User: The target is a Helicobacter beta-lactamase: MMRNALFCVFLCLFCVRANSVSTKLTSSQEKEAIVRCANYHLYYCELLINQGVQSVKSCNARTECEFIGWLYLQTQEYELSIPYLYKACMANNFESCNNLGISYQRLNNYKKTKKFYKFGCDNGYIISCYNLATLYYEGLGVRRNYKYANELYKKVCNFNQGIGCLHLAISYANGHGVTKDIDNARSLFNMACILGNNEGCNFYDEYKEEELQ

The starting design is a 92-residue minibinder: MPGIPRRIARYLERQGIPVAEFQRYIRENARELFPDDDPELVERMLSALNNPDVELDFGGDDSPDPEVRRRRRRALVKLALAFLLFLRRRRQ

Structure prediction before any mutation:
């Protein structure tokens, strides 16, 4: 009988069936596996994949693989997301390239994180440019480079993404990769606010000149 | 987990599959999939499929109780996984 104390609480009947059974689950067993997978019992997520309910080999790369990979990412099943997101990414779904980078980042594989964020960014998925900028700003798996991070944040800001304006403003407020410039920082915080970033609104209020109290 | 009903609805639209067909599947299997969930929560998730651009109101998504937020997130995950089963069955 398979013993995996991390993934199997005690229900030997299902564990034995899962490990020794062919690729075919009953409808009731599939529903049970969904419930357990949703409760972060990774064994049952792998069981669903191995039983072909969510098949990497048979999924349509641009639709099904993208959705399945995204779902595994949202449920924090980063390892399981990777083959689906990879197939979608290779079919030029650049959101899936970004999501693949996120999964690798959560698994602390910064070499692949950078690779897939860069691929998404270079192909026009602007959220990947933001994520790549953050790697360079914090020095995660790369040598910290504020100037390059700020170039990417500026690109994101110019694409009307308030998060890019926010982070560029933070760089000006602290003199990171630019000469410290509170007036420019405040202007960029306001831009982030106008673009719907609530944190930008809060910083804009904080960085107003003293006479505005 | 915002966006699970929206993503499901958009996928169904792209495939030409009536939302009602998936809603029926979920209702027929609700006792097995949502045994400890409020039936009203299940119906609100299904109703969101009819209006994918309307943000879902679970009455307490911002609840200060983390367990309430976690349970509702798990219900949405179960909906999505059941959707994948629904799609597989249609392929025969």

What is the site like?

Advisor: It is mostly helical, with nonpolar target residues such as Ile34, Ala38, Phe67 and Leu71 alongside charged Lys31, Glu64, Glu66 and Glu95. All structures and outcomes here are computed, not measured.

User: Each round starts from the best binder so far, the working design. Is the effect of Met1His on affinity positive, negative or null?

Advisor: Null, as predicted, so methionine stays. At the binder's N-terminus it rests against target Gln74, which histidine only grazes. Binder Leu84 also loses target Ile68, apparently at little cost.

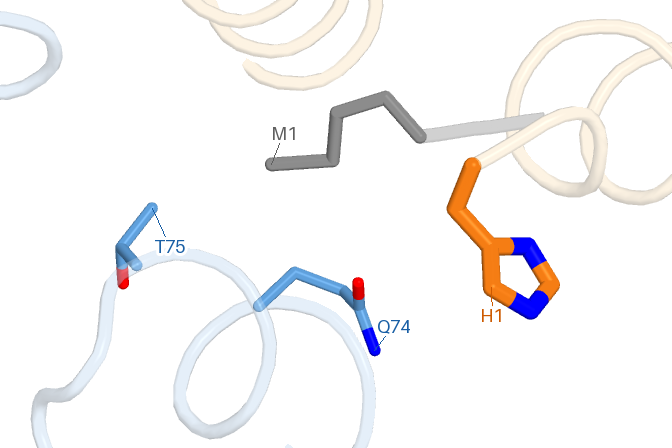
Met1His near target Gln74 and Thr75, with the old side chain gray, the new one orange and target residues blue. Dashes in these pictures mark polar contacts in a single prediction; the text goes by what most predictions agree on, which may be fewer bonds.

User: Rate Glu32Phe/Leu33Glu/Arg74Lys/Arg88His as a change to binding.

Advisor: Most likely harmful: the model cannot place this variant reliably. In binder helix 2, Glu32 normally forms a salt bridge with target Lys31, which Leu33 also touches. In helix 4, Arg74 skims the target and Arg88 meets target Gly52. Removing the salt bridge may hurt, but no change is isolated.

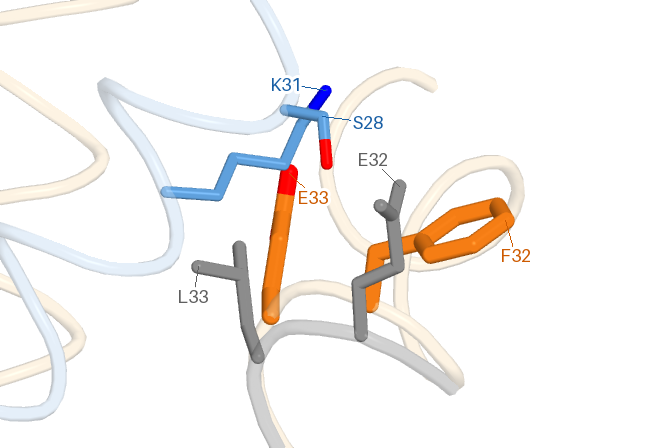
Leu33Glu and Glu32Phe, overlaid on the earlier pose, with target Ser28 and Lys31.

User: Does Phe34Ala outperform the working design at binding?

Advisor: No, it is predicted to underperform, with no dependable pose. This binder loop residue has no steady target contact, so contacts don't explain the loss. Its ring may support the binder's own fold.

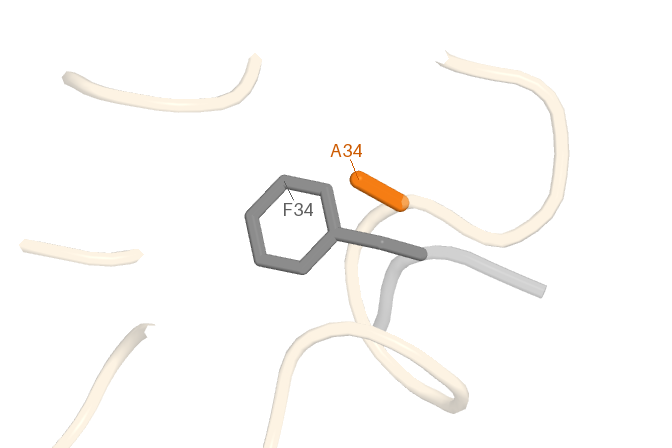
Phe34Ala, with no target residue close enough to draw.

User: Predict the consequence of Arg7Trp/Leu81Val/Ala82Ser/Leu85Asn for target engagement.

Advisor: Weaker engagement is expected, and the placement becomes uncertain. Tryptophan cannot replace the salt bridges from Arg7, in binder helix 1, to target Glu66 and Glu95. In helix 4, Leu81 and Leu85 cover target Ile34 while Ala82 brushes it. Lost charge pairing and poorer nonpolar packing could both contribute.

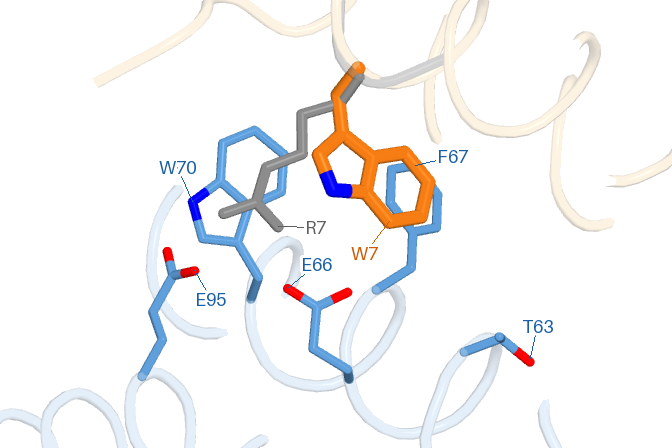
Arg7Trp, overlaid on the earlier pose, with target Glu66, Phe67, Trp70 and Glu95.

User: Is the effect of Asn29Gln positive, negative or null?

Advisor: Null for predicted affinity, so it is not kept. Either amide in binder helix 2 hydrogen-bonds to target Lys31 and lies against it.

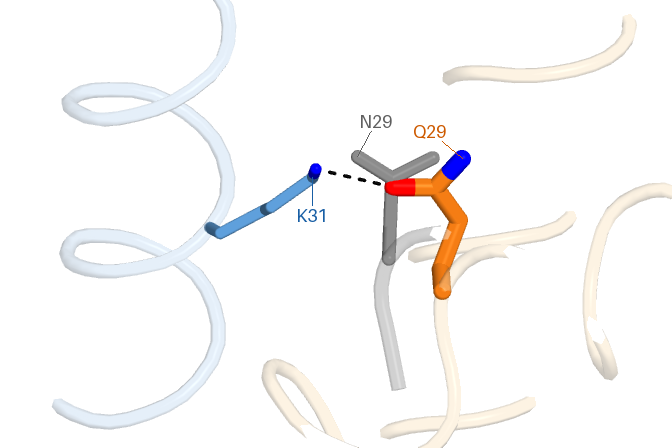
Asn29Gln beside target Lys31.

User: How would you rate Arg74Tyr/Leu81Val?

Advisor: Harmful to predicted binding, with no trustworthy pose. In binder helix 4, Arg74 only skims the target, whereas Leu81 nestles among target Ile34, Cys37 and Leu71. Shorter valine may underfill that space, though the tyrosine could also be responsible.

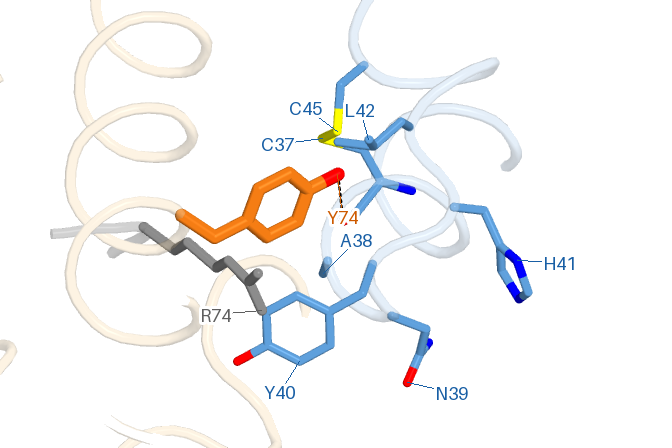
Arg74Tyr near target Ala38, Asn39 and Tyr40.

User: Does Arg14Ala outperform the working design?

Advisor: No, they are predicted to bind alike, and arginine stays. Neither side chain at this helix 1 position holds a steady target contact.

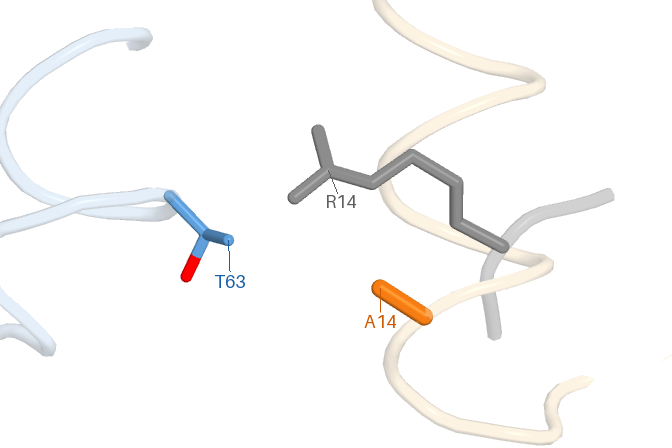
Arg14Ala near target Thr63.

User: Predict what Leu81Asn/Arg91Glu does to engagement.

Advisor: It probably weakens it, and the model finds no convincing placement. In binder helix 4, Asn81 would bring a polar amide to a nonpolar patch, while Glu91 would face target Glu64 with like charge instead of a salt bridge. Either could hurt.

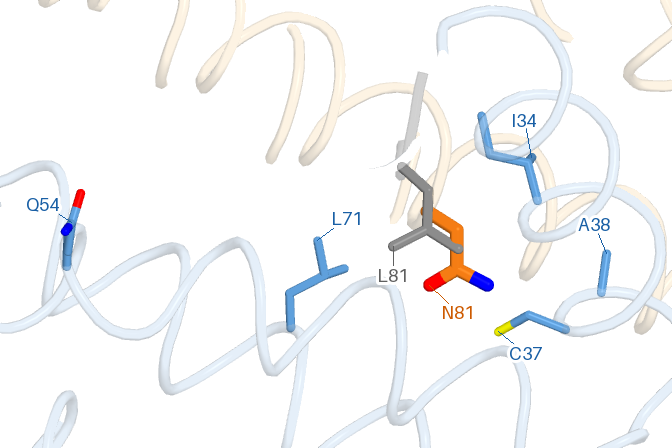
Leu81Asn among target Ile34, Cys37 and Leu71.

User: Is Leu33Thr/Val77Ser positive, negative or null for affinity?

Advisor: Negative, by prediction, and the pose is unresolved. Leu33 in binder helix 2 leans on target Lys31, and Val77 in helix 4 on target Ala38 and Thr75. Smaller polar residues plausibly cover these surfaces less well. The starting sequence remains the working design.

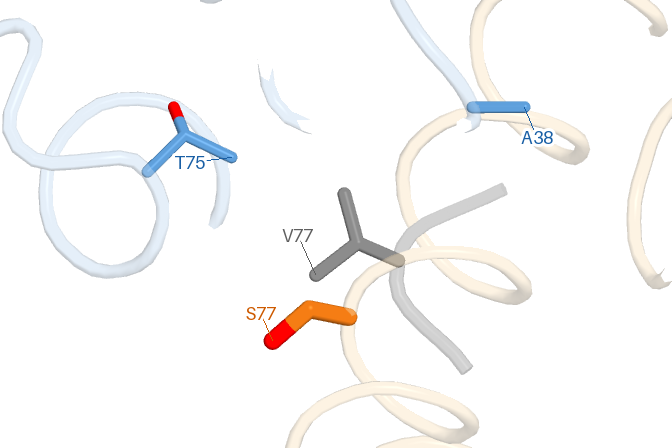
Val77Ser with target Ala38 and Thr75.

User: Rate Ile4Thr/Arg7Lys.

Advisor: Beneficial to predicted binding, so both helix 1 changes carry forward. Lys7 retains the salt bridges to target Glu66 and Glu95 and the packing against target Phe67 and Trp70. Thr4 makes less contact with that tryptophan than isoleucine does, and binder Arg89 loses its hydrogen bond to target Ser27. These contacts don't explain the gain.

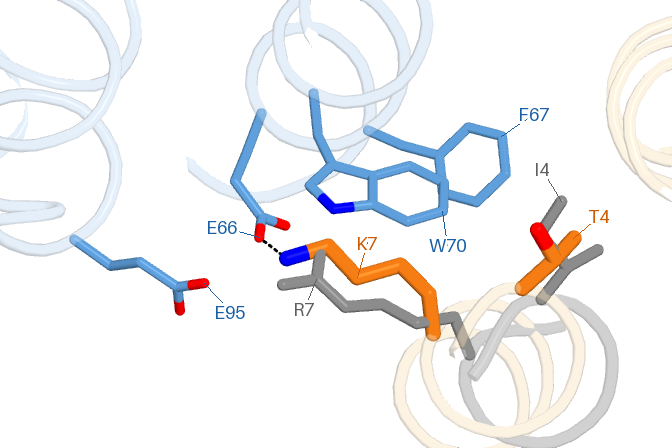
Arg7Lys and Ile4Thr with target Glu66, Phe67, Trp70 and Glu95.

User: Does Met1Glu outperform this new working design?

Advisor: No, it underperforms in the prediction. The binder's N-terminus nearly loses target Gln74, and binder Ala80 and Leu84 lose target Leu71 and Ile68, respectively. Histidine shares two of those losses without penalty, so the negative charge or the Ala80 contact may make the difference.

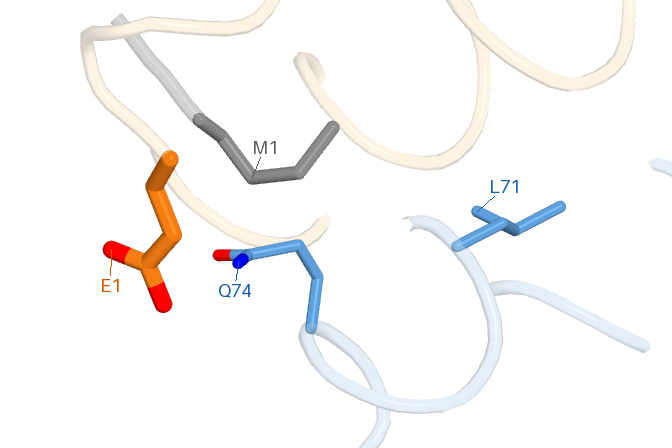
Met1Glu near target Leu71 and Gln74.

User: Predict the consequence of Thr4Gln/Leu84Asn.

Advisor: Far weaker engagement is expected, with no reliable pose. Thr4 in binder helix 1 only brushes target Trp70, but Leu84 in helix 4 sits against target Phe67 and Ile68. A polar amide on that greasy surface is the likelier culprit, though it is not tried alone.

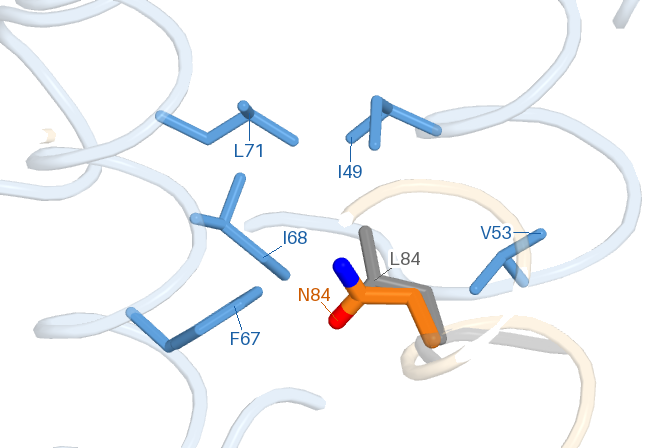
Leu84Asn, overlaid on the earlier pose, with target Phe67, Ile68 and Leu71.

User: Is the effect of Lys78Ile/Ala80Met positive, negative or null?

Advisor: Negative for computed affinity. In binder helix 4, Ile78 keeps lysine's contacts with target Ile34 and Ala38, while Met80 keeps target Phe67 but loses Leu71. Binder Lys7 and Ile8 also come off that phenylalanine, and Lys7 off target Trp70, suggesting that added bulk displaces helix 1.

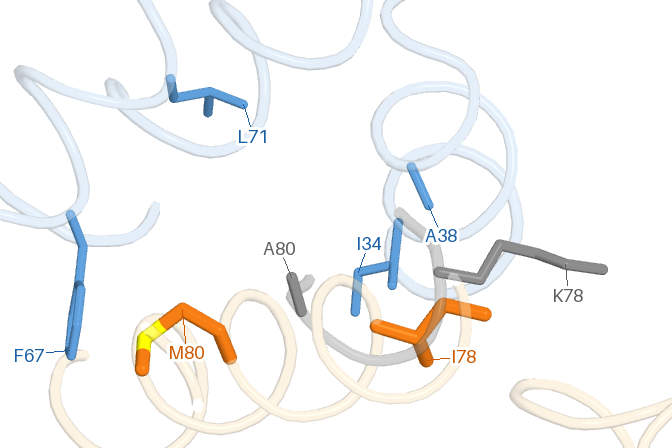
Lys78Ile and Ala80Met with target Ile34, Ala38, Phe67 and Leu71.

User: How does Val77Leu rate?

Advisor: Most likely beneficial, according to the model, and it is kept. In the working design, this helix 4 valine hardly reaches target Ala38 and Thr75. Leucine settles against both, so its extra length seems to close a gap. Binder Arg89 regains its bond to target Ser27, though it also nears the like-charged target Lys31.

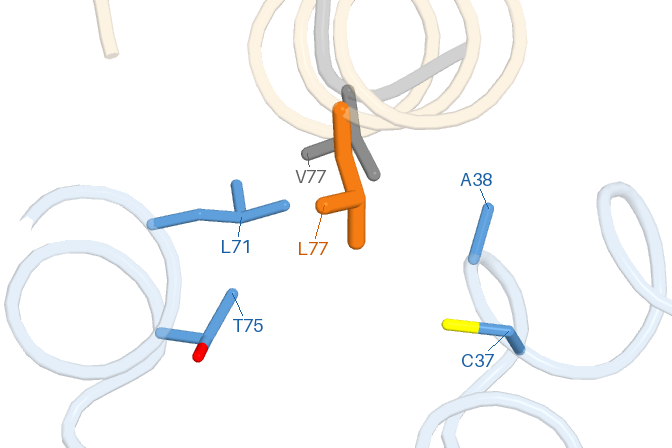
Val77Leu with target Cys37, Ala38, Leu71 and Thr75.

User: Does Leu77Ala outperform the working design?

Advisor: No, predicted binding is far worse and the placement is uncertain, so leucine stays. Alanine presumably falls well short of target Ala38 and Thr75. The order of leucine, valine, then alanine fits a need for nonpolar reach.

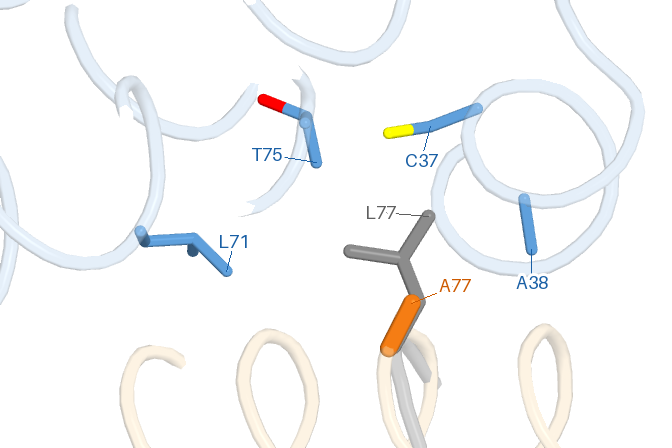
Leu77Ala, overlaid on the earlier pose, with target Ala38 and Thr75.

User: Predict how Gln15Glu affects engagement.

Advisor: Stronger engagement is expected, and the change is kept. Glutamine in binder helix 1 just grazes target Thr63, whereas glutamate rests against it and forms a hydrogen bond, perhaps because a carboxylate is the stronger acceptor. Binder Leu81 also gains target Leu48, and binder Arg89 no longer sits near target Lys31.

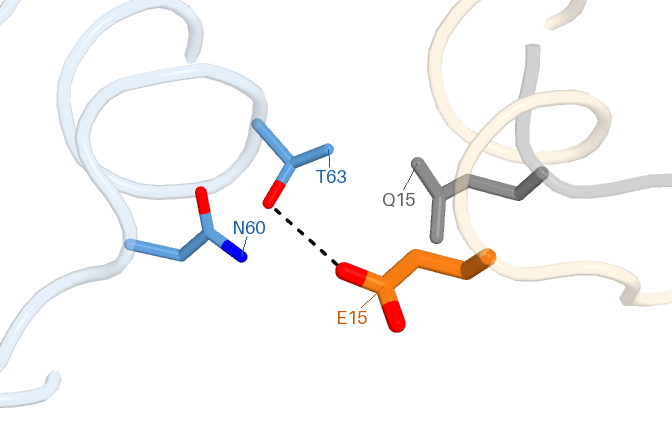
Gln15Glu with target Asn60 and Thr63.

User: Is Tyr11Leu/Leu33Phe/Met45Ile/Asn50Asp positive, negative or null?

Advisor: Positive for predicted affinity, and all four carry forward. Leu11 in binder helix 1 keeps target Phe67 but gives up tyrosine's contacts with target Thr63 and Glu64. Phe33 in helix 2 covers target Lys31 and Ile34, as leucine does. The two helix 3 positions have no steady target contact before or after.

Elsewhere, binder Lys7, Pro35 and Ala80 gain packing against target Glu66, Val35 and Phe67, respectively, while binder Met1 and Arg14 shed contacts. No single change can take the credit.

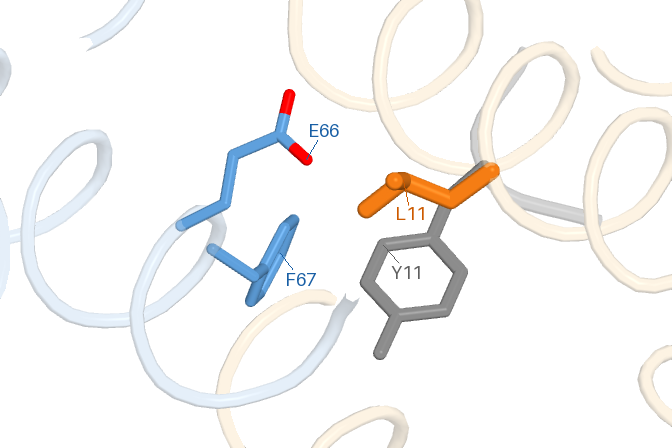
Tyr11Leu, with the old binder overlaid on the new pose, near target Glu66 and Phe67.

User: Which design is best overall?

Advisor: The one carrying Ile4Thr/Arg7Lys/Tyr11Leu/Gln15Glu/Leu33Phe/Met45Ile/Asn50Asp/Val77Leu. It has a confidently modelled interface and is predicted to bind far better than the start: MPGTPRKIARLLEREGIPVAEFQRYIRENAREFFPDDDPELVERILSALDNPDVELDFGGDDSPDPEVRRRRRRALLKLALAFLLFLRRRRQ

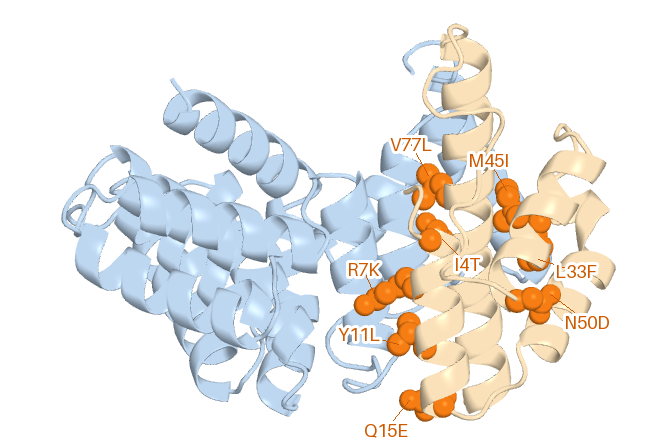
The final complex, with the target pale blue, the binder pale orange and side chains that differ from the start as orange spheres.

User: What does this target want from a binder?

Advisor: The predictions favor a nonpolar face on binder helix 4, with leucines at 77, 81, 84 and 85 covering target Ile34, Ala38, Phe67 and Ile68. The evidence is cleanest at 77, since the others change only in combinations. Binder Ile8, Leu11, Phe83 and a small Ala80 also surround target Phe67, and a large nonpolar residue suits binder position 33.

Around that core, they favor complementary charges: binder Lys7 with target Glu66 and Glu95, binder Glu32 with target Lys31, and binder Arg91 with target Glu64. Binder Glu15 lies against target Thr63 and, in the final model, pairs with target Arg62.

They disfavor alanine at binder positions 34 and 77, glutamate at 1, and combinations that shorten the core leucines, make them polar, enlarge Ala80 or remove salt bridges.